# Swapping side chains on a minibinder for a DUF4145 protein

The starting design is a 94-residue minibinder that lays two helices against a DUF4145 domain-containing protein from Lactobacillales.

Target: LEQIAGVGYRKALEFLIKDYAISKNSEDEDKIKKMVLGKTIENYLNDFPKLQRLAKAATWIGNDETHYVRRHTNKDVHDMDAFIKSAAQFIAADYDADLADQFINGNNFMPTTN

Starting binder: SRARLLARRFLVRLMAGLLDVAHDAAREEPPTPEEREGIVETMARVASAFRSSGSVEGFFREAERQLRELGRRFPRFREGVEELLALLREERAQ

A model of the two together, with the target as the first chain:
């Protein structure tokens, strides 16, 4: 049951990261959709090393939970939640910056109407 | 394009918010397997709606429907769902 929840969170992480990569690289959409998540992280998050490391850590925890290889119980489904949430918050902040850029660029002109 | 970017940002915040709903509801007791699955399914369904919707309005409408269904199925999530619905309404008003 914990194993099932871990798989679901892995899928949520995959969607989050791939959708972000696609938003920045729309020409690669079909490629990213088919790509192994680890490769997406390596190829498309290089401009944001902290996000890249966070996503890698979350992926590692998700994989380890299903394999039972590392029985150091400090890293479990709680830690994966936190990493996914942190990744989502980073991505949302980057989108906020994009929106701010659109606002600045769209409103740089003094209104001269009428 | 701005409307699409706002929707994308909201989707990401909604994904994080759904994790918070589960976490906050689990303060006293962990979520049941069914409750955890419900959160994950909802995340998947709103993500799918974003990818497949032909319009930003269609996405927001489907996201609202999925959130209401989650709160209906799992009473423990109702408070968190209502907070997310309030955020959705704010986002749509822009």

On the binder's first helix, Leu5, Val12 and Leu19 supply nonpolar contacts, while Arg8, Arg9, Arg13 and Asp20 form salt bridges. Its second helix runs past the target's Gly8, Tyr9 and Phe15. All structures and binding effects here are computed, not measured.

## Trial 1: V12L and S55D

With the starting design as the baseline, V12L plus S55D sharply lowers predicted affinity. Val12 nestles among the target's Leu16, Ala88, Ile91, Ala92 and Tyr95, whereas the binder's loop residue Ser55 makes no lasting contact. The variant cannot be placed reliably, perhaps because leucine crowds that pocket.

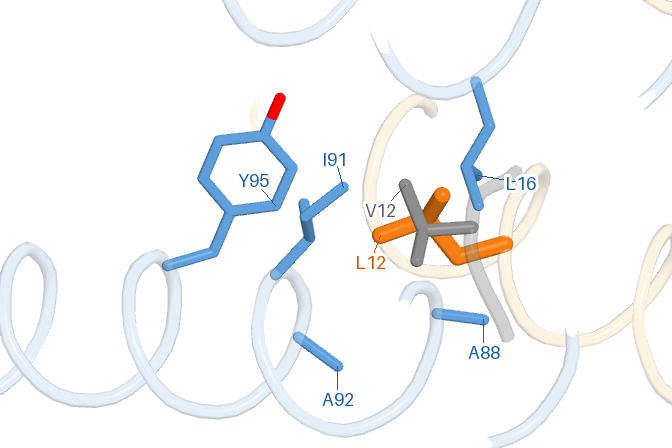
V12L beside the target's Leu16, Ala88 and Tyr95, with the old side chain gray, the new one orange and target residues blue. In every panel, a dashed line is a polar contact in that particular model; some don't hold up in repeat predictions, and the text doesn't count them.

## Trial 2: L19Q and R36W

In the L19Q, R36W mutant, predicted binding is diminished. Gln19 gains a backbone hydrogen bond with the target's Tyr9 but gives up leucine's contact with Ile84. Trp36 trades a salt bridge to the target's Glu2 for packing against Ala5 and Tyr9. Either loss could matter.

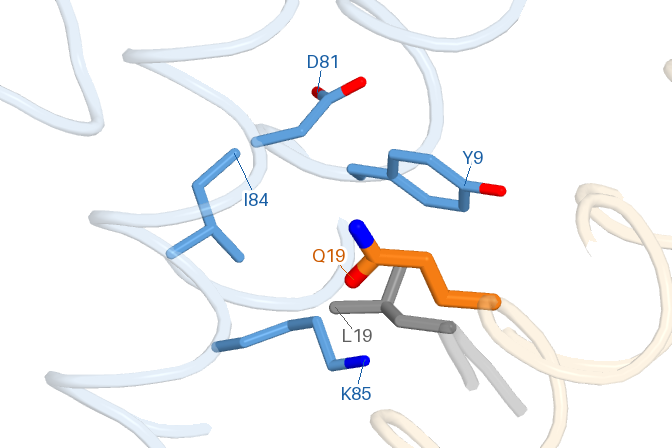
L19Q with the target's Tyr9, Ile84 and Lys85.

## Trial 3: L5A and V12T

Once L5A and V12T are made, the binder is expected to grip far more loosely, and its placement becomes uncertain. Alanine shortens the side chain resting on the target's Tyr95, Asp98 and Leu99. Threonine keeps valine's shape but brings a hydroxyl into a nonpolar pocket.

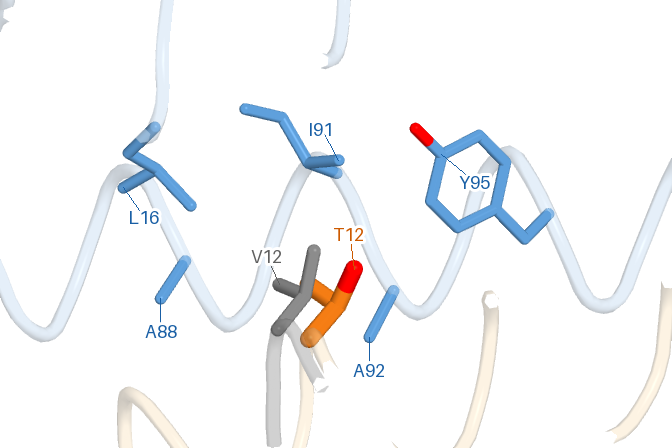
V12T among the target's Leu16, Ile91 and Tyr95.

## Trial 4: L5F and R9A

Our model suggests that L5F with R9A greatly hinders recognition of the target. No dependable binding arrangement emerges. Phenylalanine may fit leucine's spot poorly, and alanine can replace neither Arg9's salt bridge to the target's Asp96 nor its packing against Tyr95 and Leu99.

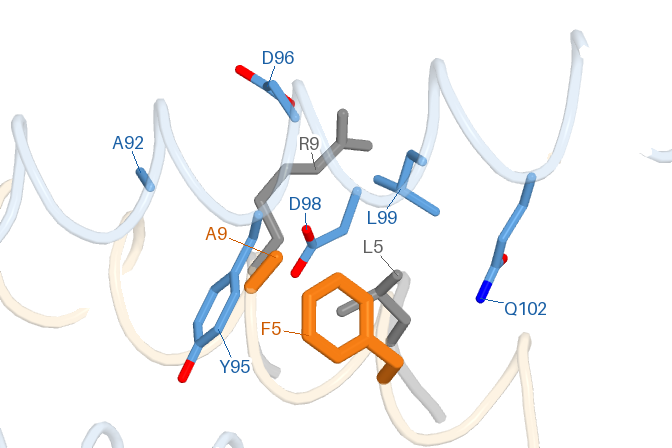
L5F and R9A, laid onto the earlier design's pose, near the target's Tyr95, Asp96 and Leu99.

## Trial 5: L6I and R51E

L6I with R51E seems to enhance predicted affinity, and both swaps are carried forward. Ile6 still touches the target's Leu99 and Glu51 still touches Phe15, while the binder's Arg36 loses its salt bridge. These contacts don't explain the gain, though glutamate might suit the target's nearby Lys18 and Lys33 better than arginine does.

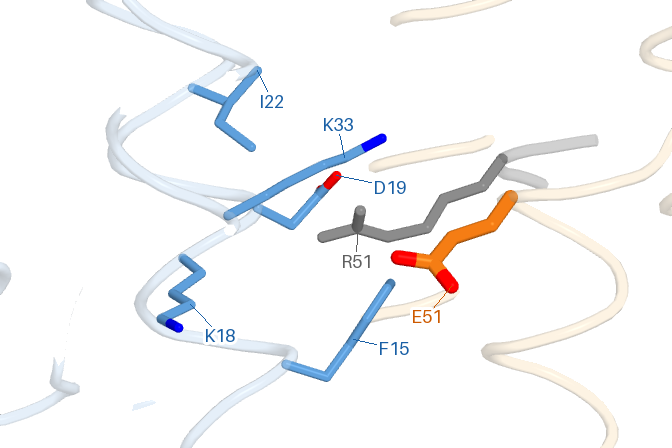
R51E with the target's Phe15, Lys18 and Lys33.

## Trial 6: L5E and F50I

Against the running best, L5E plus F50I steeply lowers predicted affinity and leaves the docking unresolved. The binder's Phe50 only grazes the target's Phe15 and Asp19. Glu5 puts a negative charge beside the target's Asp98, a plausible source of repulsion.

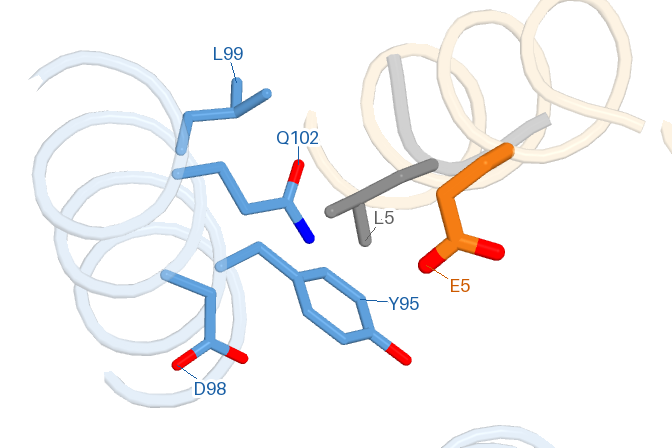
L5E near the target's Tyr95, Asp98 and Leu99.

## Trial 7: R8L and D20E

For the R8L, D20E mutant, computed binding is greatly diminished, with no trustworthy pose. Leucine cannot reproduce Arg8's salt bridge to the target's Asp19. Glu20 keeps the charge that pairs with the target's Lys85, but its extra length could disturb the geometry.

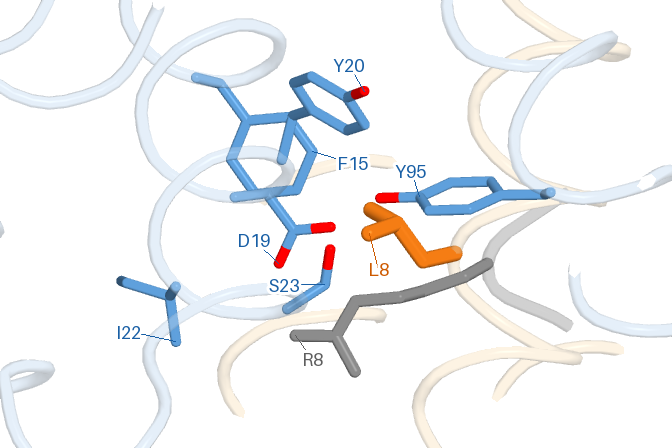
R8L, laid onto the earlier design's pose, near the target's Asp19, Ser23 and Tyr95.

## Trial 8: R8Q and F50Y

With R8Q and F50Y in place, the binder is predicted to hold much more loosely than the running best. Its position is again uncertain. Tyr50 adds a hydroxyl at the interface's margin, while Gln8 is polar but neutral. Both Arg8 replacements forfeit the charge facing the target's Asp19, a possible common cause.

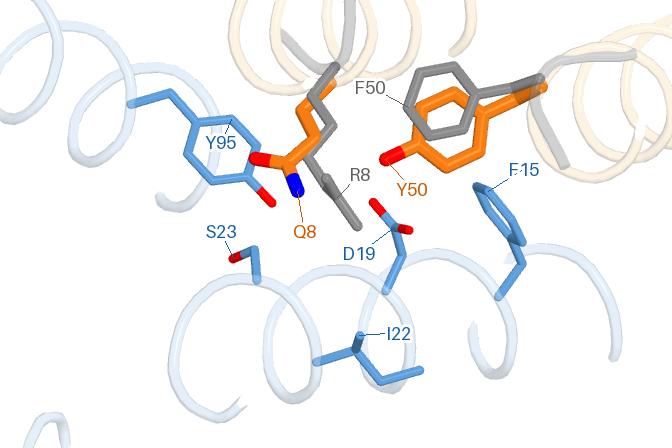
R8Q and F50Y, laid onto the earlier design's pose, near the target's Phe15 and Asp19.

## Trial 9: L5M and E51D

Our model suggests that L5M with E51D strongly hinders recognition. Met5 keeps the target's Asp98 and Leu99 but misses Tyr95. The shorter Asp51 no longer reaches the target's Phe15, and the binder's Met15 loses that ring too. Conservative-looking swaps can still shed packing.

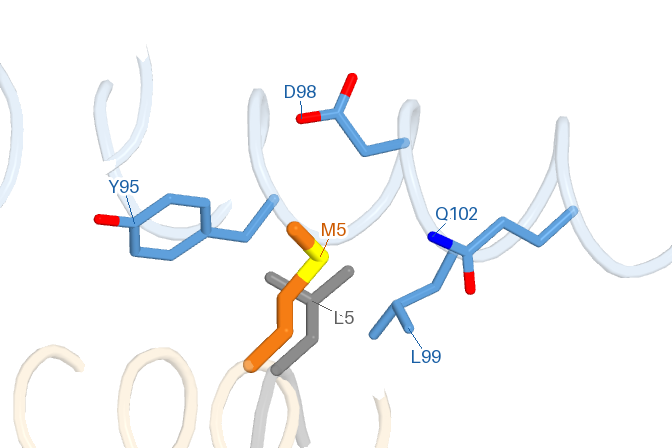
L5M with the target's Tyr95, Asp98 and Leu99.

## Trial 10: A44V and G71A

A44V with G71A appears to enhance modelled affinity, and this variant becomes the running best. On the binder's second helix, Val44 reaches the target's Gly8 and Lys11 where alanine made no steady contact, probably filling space left by the tiny glycine. The binder's Met15 also gains the target's Ala12. Ala71 makes no lasting target contact but may stabilize the binder's third helix.

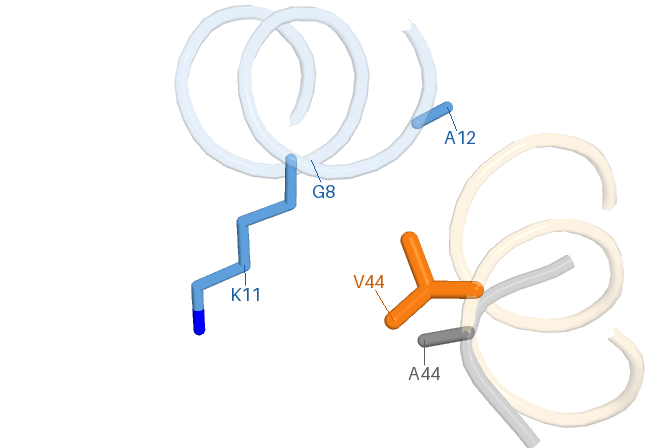
A44V against the target's Gly8, Lys11 and Ala12.

## Trial 11: A16V and V44I

Relative to the running best, A16V plus V44I greatly lowers predicted affinity. Ala16 merely brushes the target's Lys85 and Ala88; valine presses against both and Gln89. Ile44, however, loses the target's Gly8, and the binder's Met15 and Leu19 also shed contacts. The added bulk may wedge the surfaces apart.

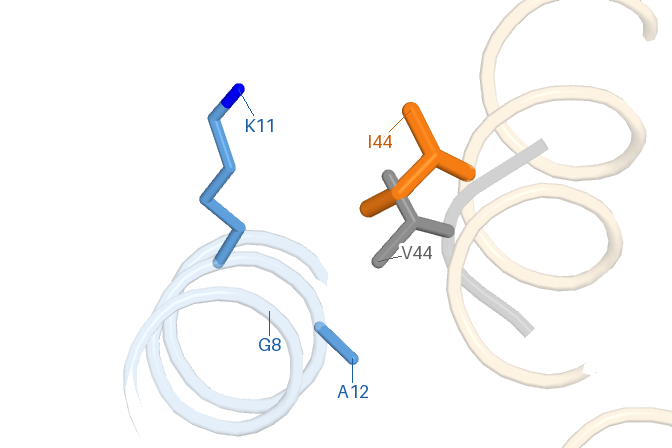
V44I beside the target's Gly8, Lys11 and Ala12.

## Trial 12: F10Y and V44G

In the F10Y, V44G mutant, predicted binding is heavily diminished. The binder's residue 10 has no steady target contact in either form. Gly44 abandons the target's Gly8 and Lys11 and may loosen its own helix, making it the likelier cause.

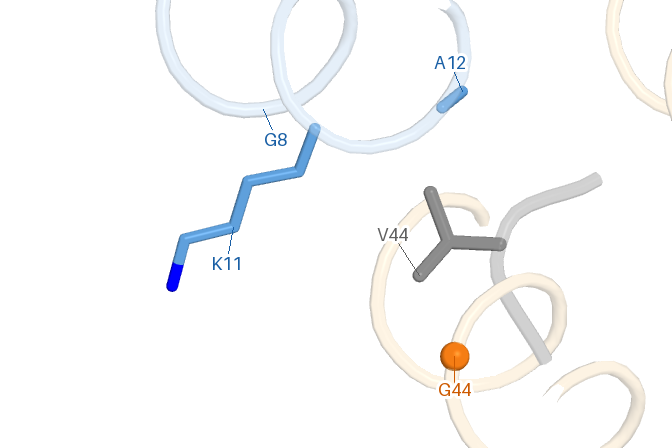
V44G facing the target's Gly8, Lys11 and Ala12.

## Trial 13: I6K and E51F

Once I6K and E51F are made, the binder is expected to grip more loosely than the running best. Lys6 still meets the target's Leu99, and Phe51 spreads from Phe15 to Lys18, Asp19, Ile22 and Lys33. The binder's Leu11 loses the target's Phe15, so the new ring may be displacing useful packing.

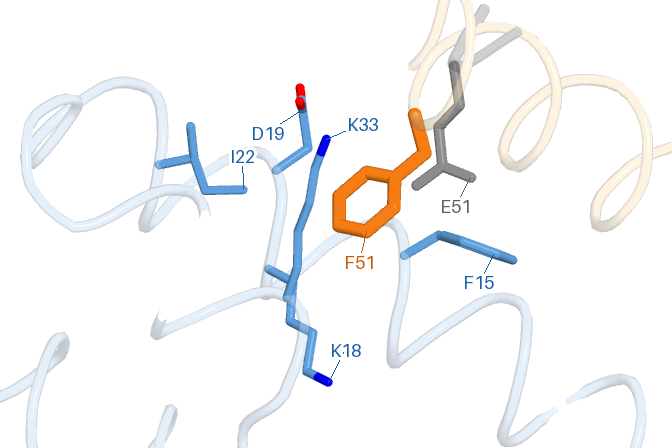
E51F among the target's Phe15, Lys18, Ile22 and Lys33.

## Trial 14: R13G and E51M

Our model suggests that R13G with E51M barely affects recognition, so the running best stays. Gly13 drops the salt bridge to the target's Asp96, while Met51 keeps Phe15 and adds Lys33. Either that bridge is dispensable or gains elsewhere offset it.

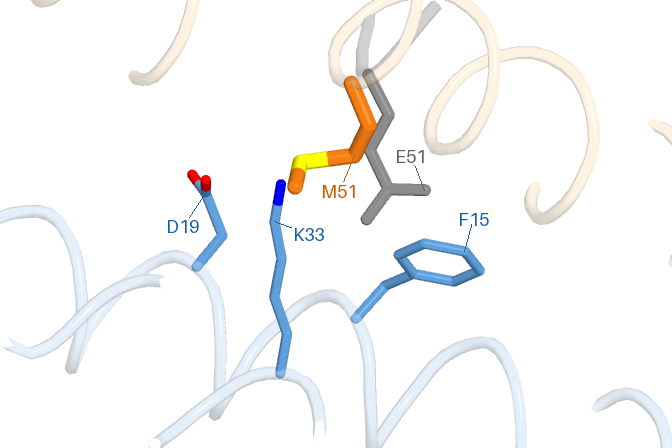
E51M with the target's Phe15, Asp19 and Lys33.

## Trial 15: L19K and P33E

L19K with P33E seems to diminish predicted affinity severely. Leu19 now lies against the target's Asp81, Ile84 and Lys85; lysine retains only Asp81 and may be repelled by Lys85. Glu33 exchanges proline's packing on the target's Leu1 for a hydrogen bond to its backbone.

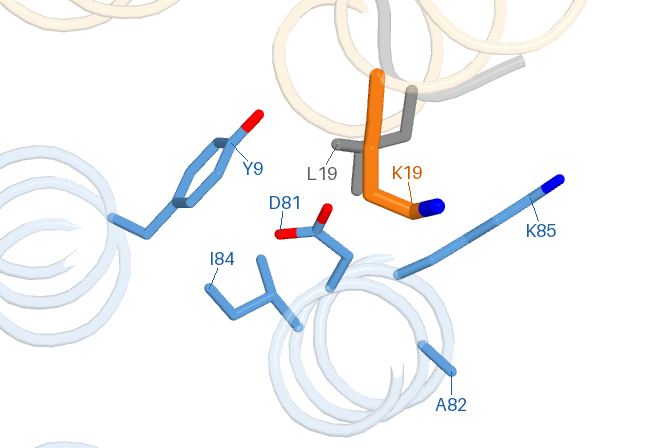
L19K near the target's Asp81, Ile84 and Lys85.

## Trial 16: R2N and L19K

Compared with the running best, R2N plus L19K sharply lowers computed affinity. Asn2 only skims the target's Leu99, where arginine rested. Lys19 forms a salt bridge with the target's Asp81 and a hydrogen bond with Tyr9, yet again loses Ile84 and Lys85. Polar bonds apparently fail to make up for the lost packing.

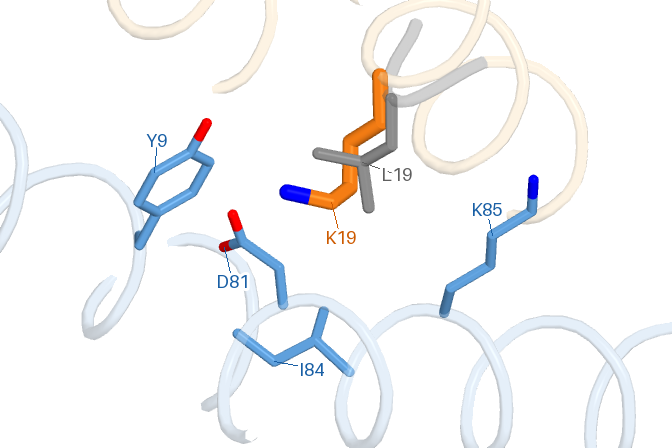
L19K with the target's Tyr9, Asp81 and Ile84.

## Trial 17: R2E and L19A

For the R2E, L19A mutant, predicted binding is diminished. Glu2 hardly reaches the target's Leu99, and Ala19 keeps only Asp81 of leucine's partners. Every replacement of Leu19 loses the target's Ile84, suggesting that this nonpolar contact matters.

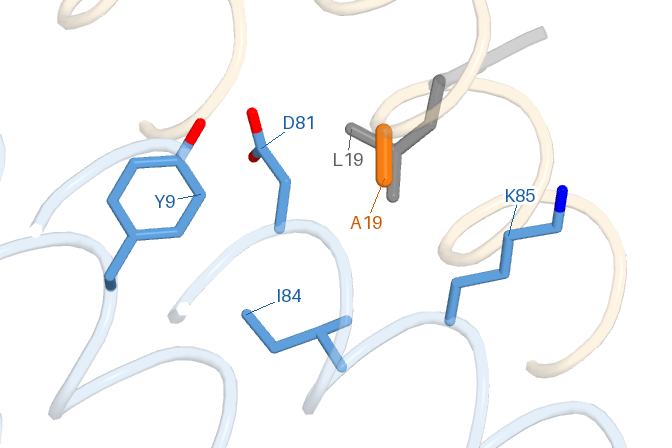
L19A near the target's Asp81, Ile84 and Lys85.

## The resulting design

The overall best comes from trial 10 and carries L6I, A44V, R51E and G71A. Its interface is modelled with confidence, and it is predicted to bind far better than the starting design.

Final binder: SRARLIARRFLVRLMAGLLDVAHDAAREEPPTPEEREGIVETMVRVASAFESSGSVEGFFREAERQLRELARRFPRFREGVEELLALLREERAQ

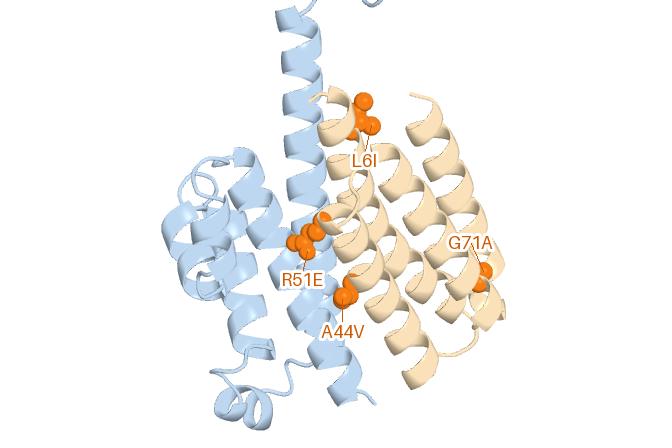
The final complex, with the target pale blue, the binder pale orange and side chains that differ from the start as orange spheres.

## What this target wants

Every swap came with a partner, so lessons about single positions are inferences. The predictions favor closely fitting nonpolar side chains along the binder's first helix: Leu5 against the target's Tyr95 and Leu99, Val12 in the pocket around Leu16 and Ile91, and Leu19 against Ile84. They also favor the positive charge of Arg8 facing the target's Asp19, and keeping Arg9 and Asp20 opposite its Asp96 and Lys85.

On the binder's second helix, valine looks the best size at position 44, over the target's Gly8. Position 51 appears to suit a long, flexible side chain such as glutamate or methionine, which reaches the target's Phe15 without crowding it.

The predictions disfavor extra bulk at binder positions 12, 16 and 44, glycine at 44, and polar or charged replacements at 5, 12 and 19. New contacts seem to offer little when they cost the packing already in place.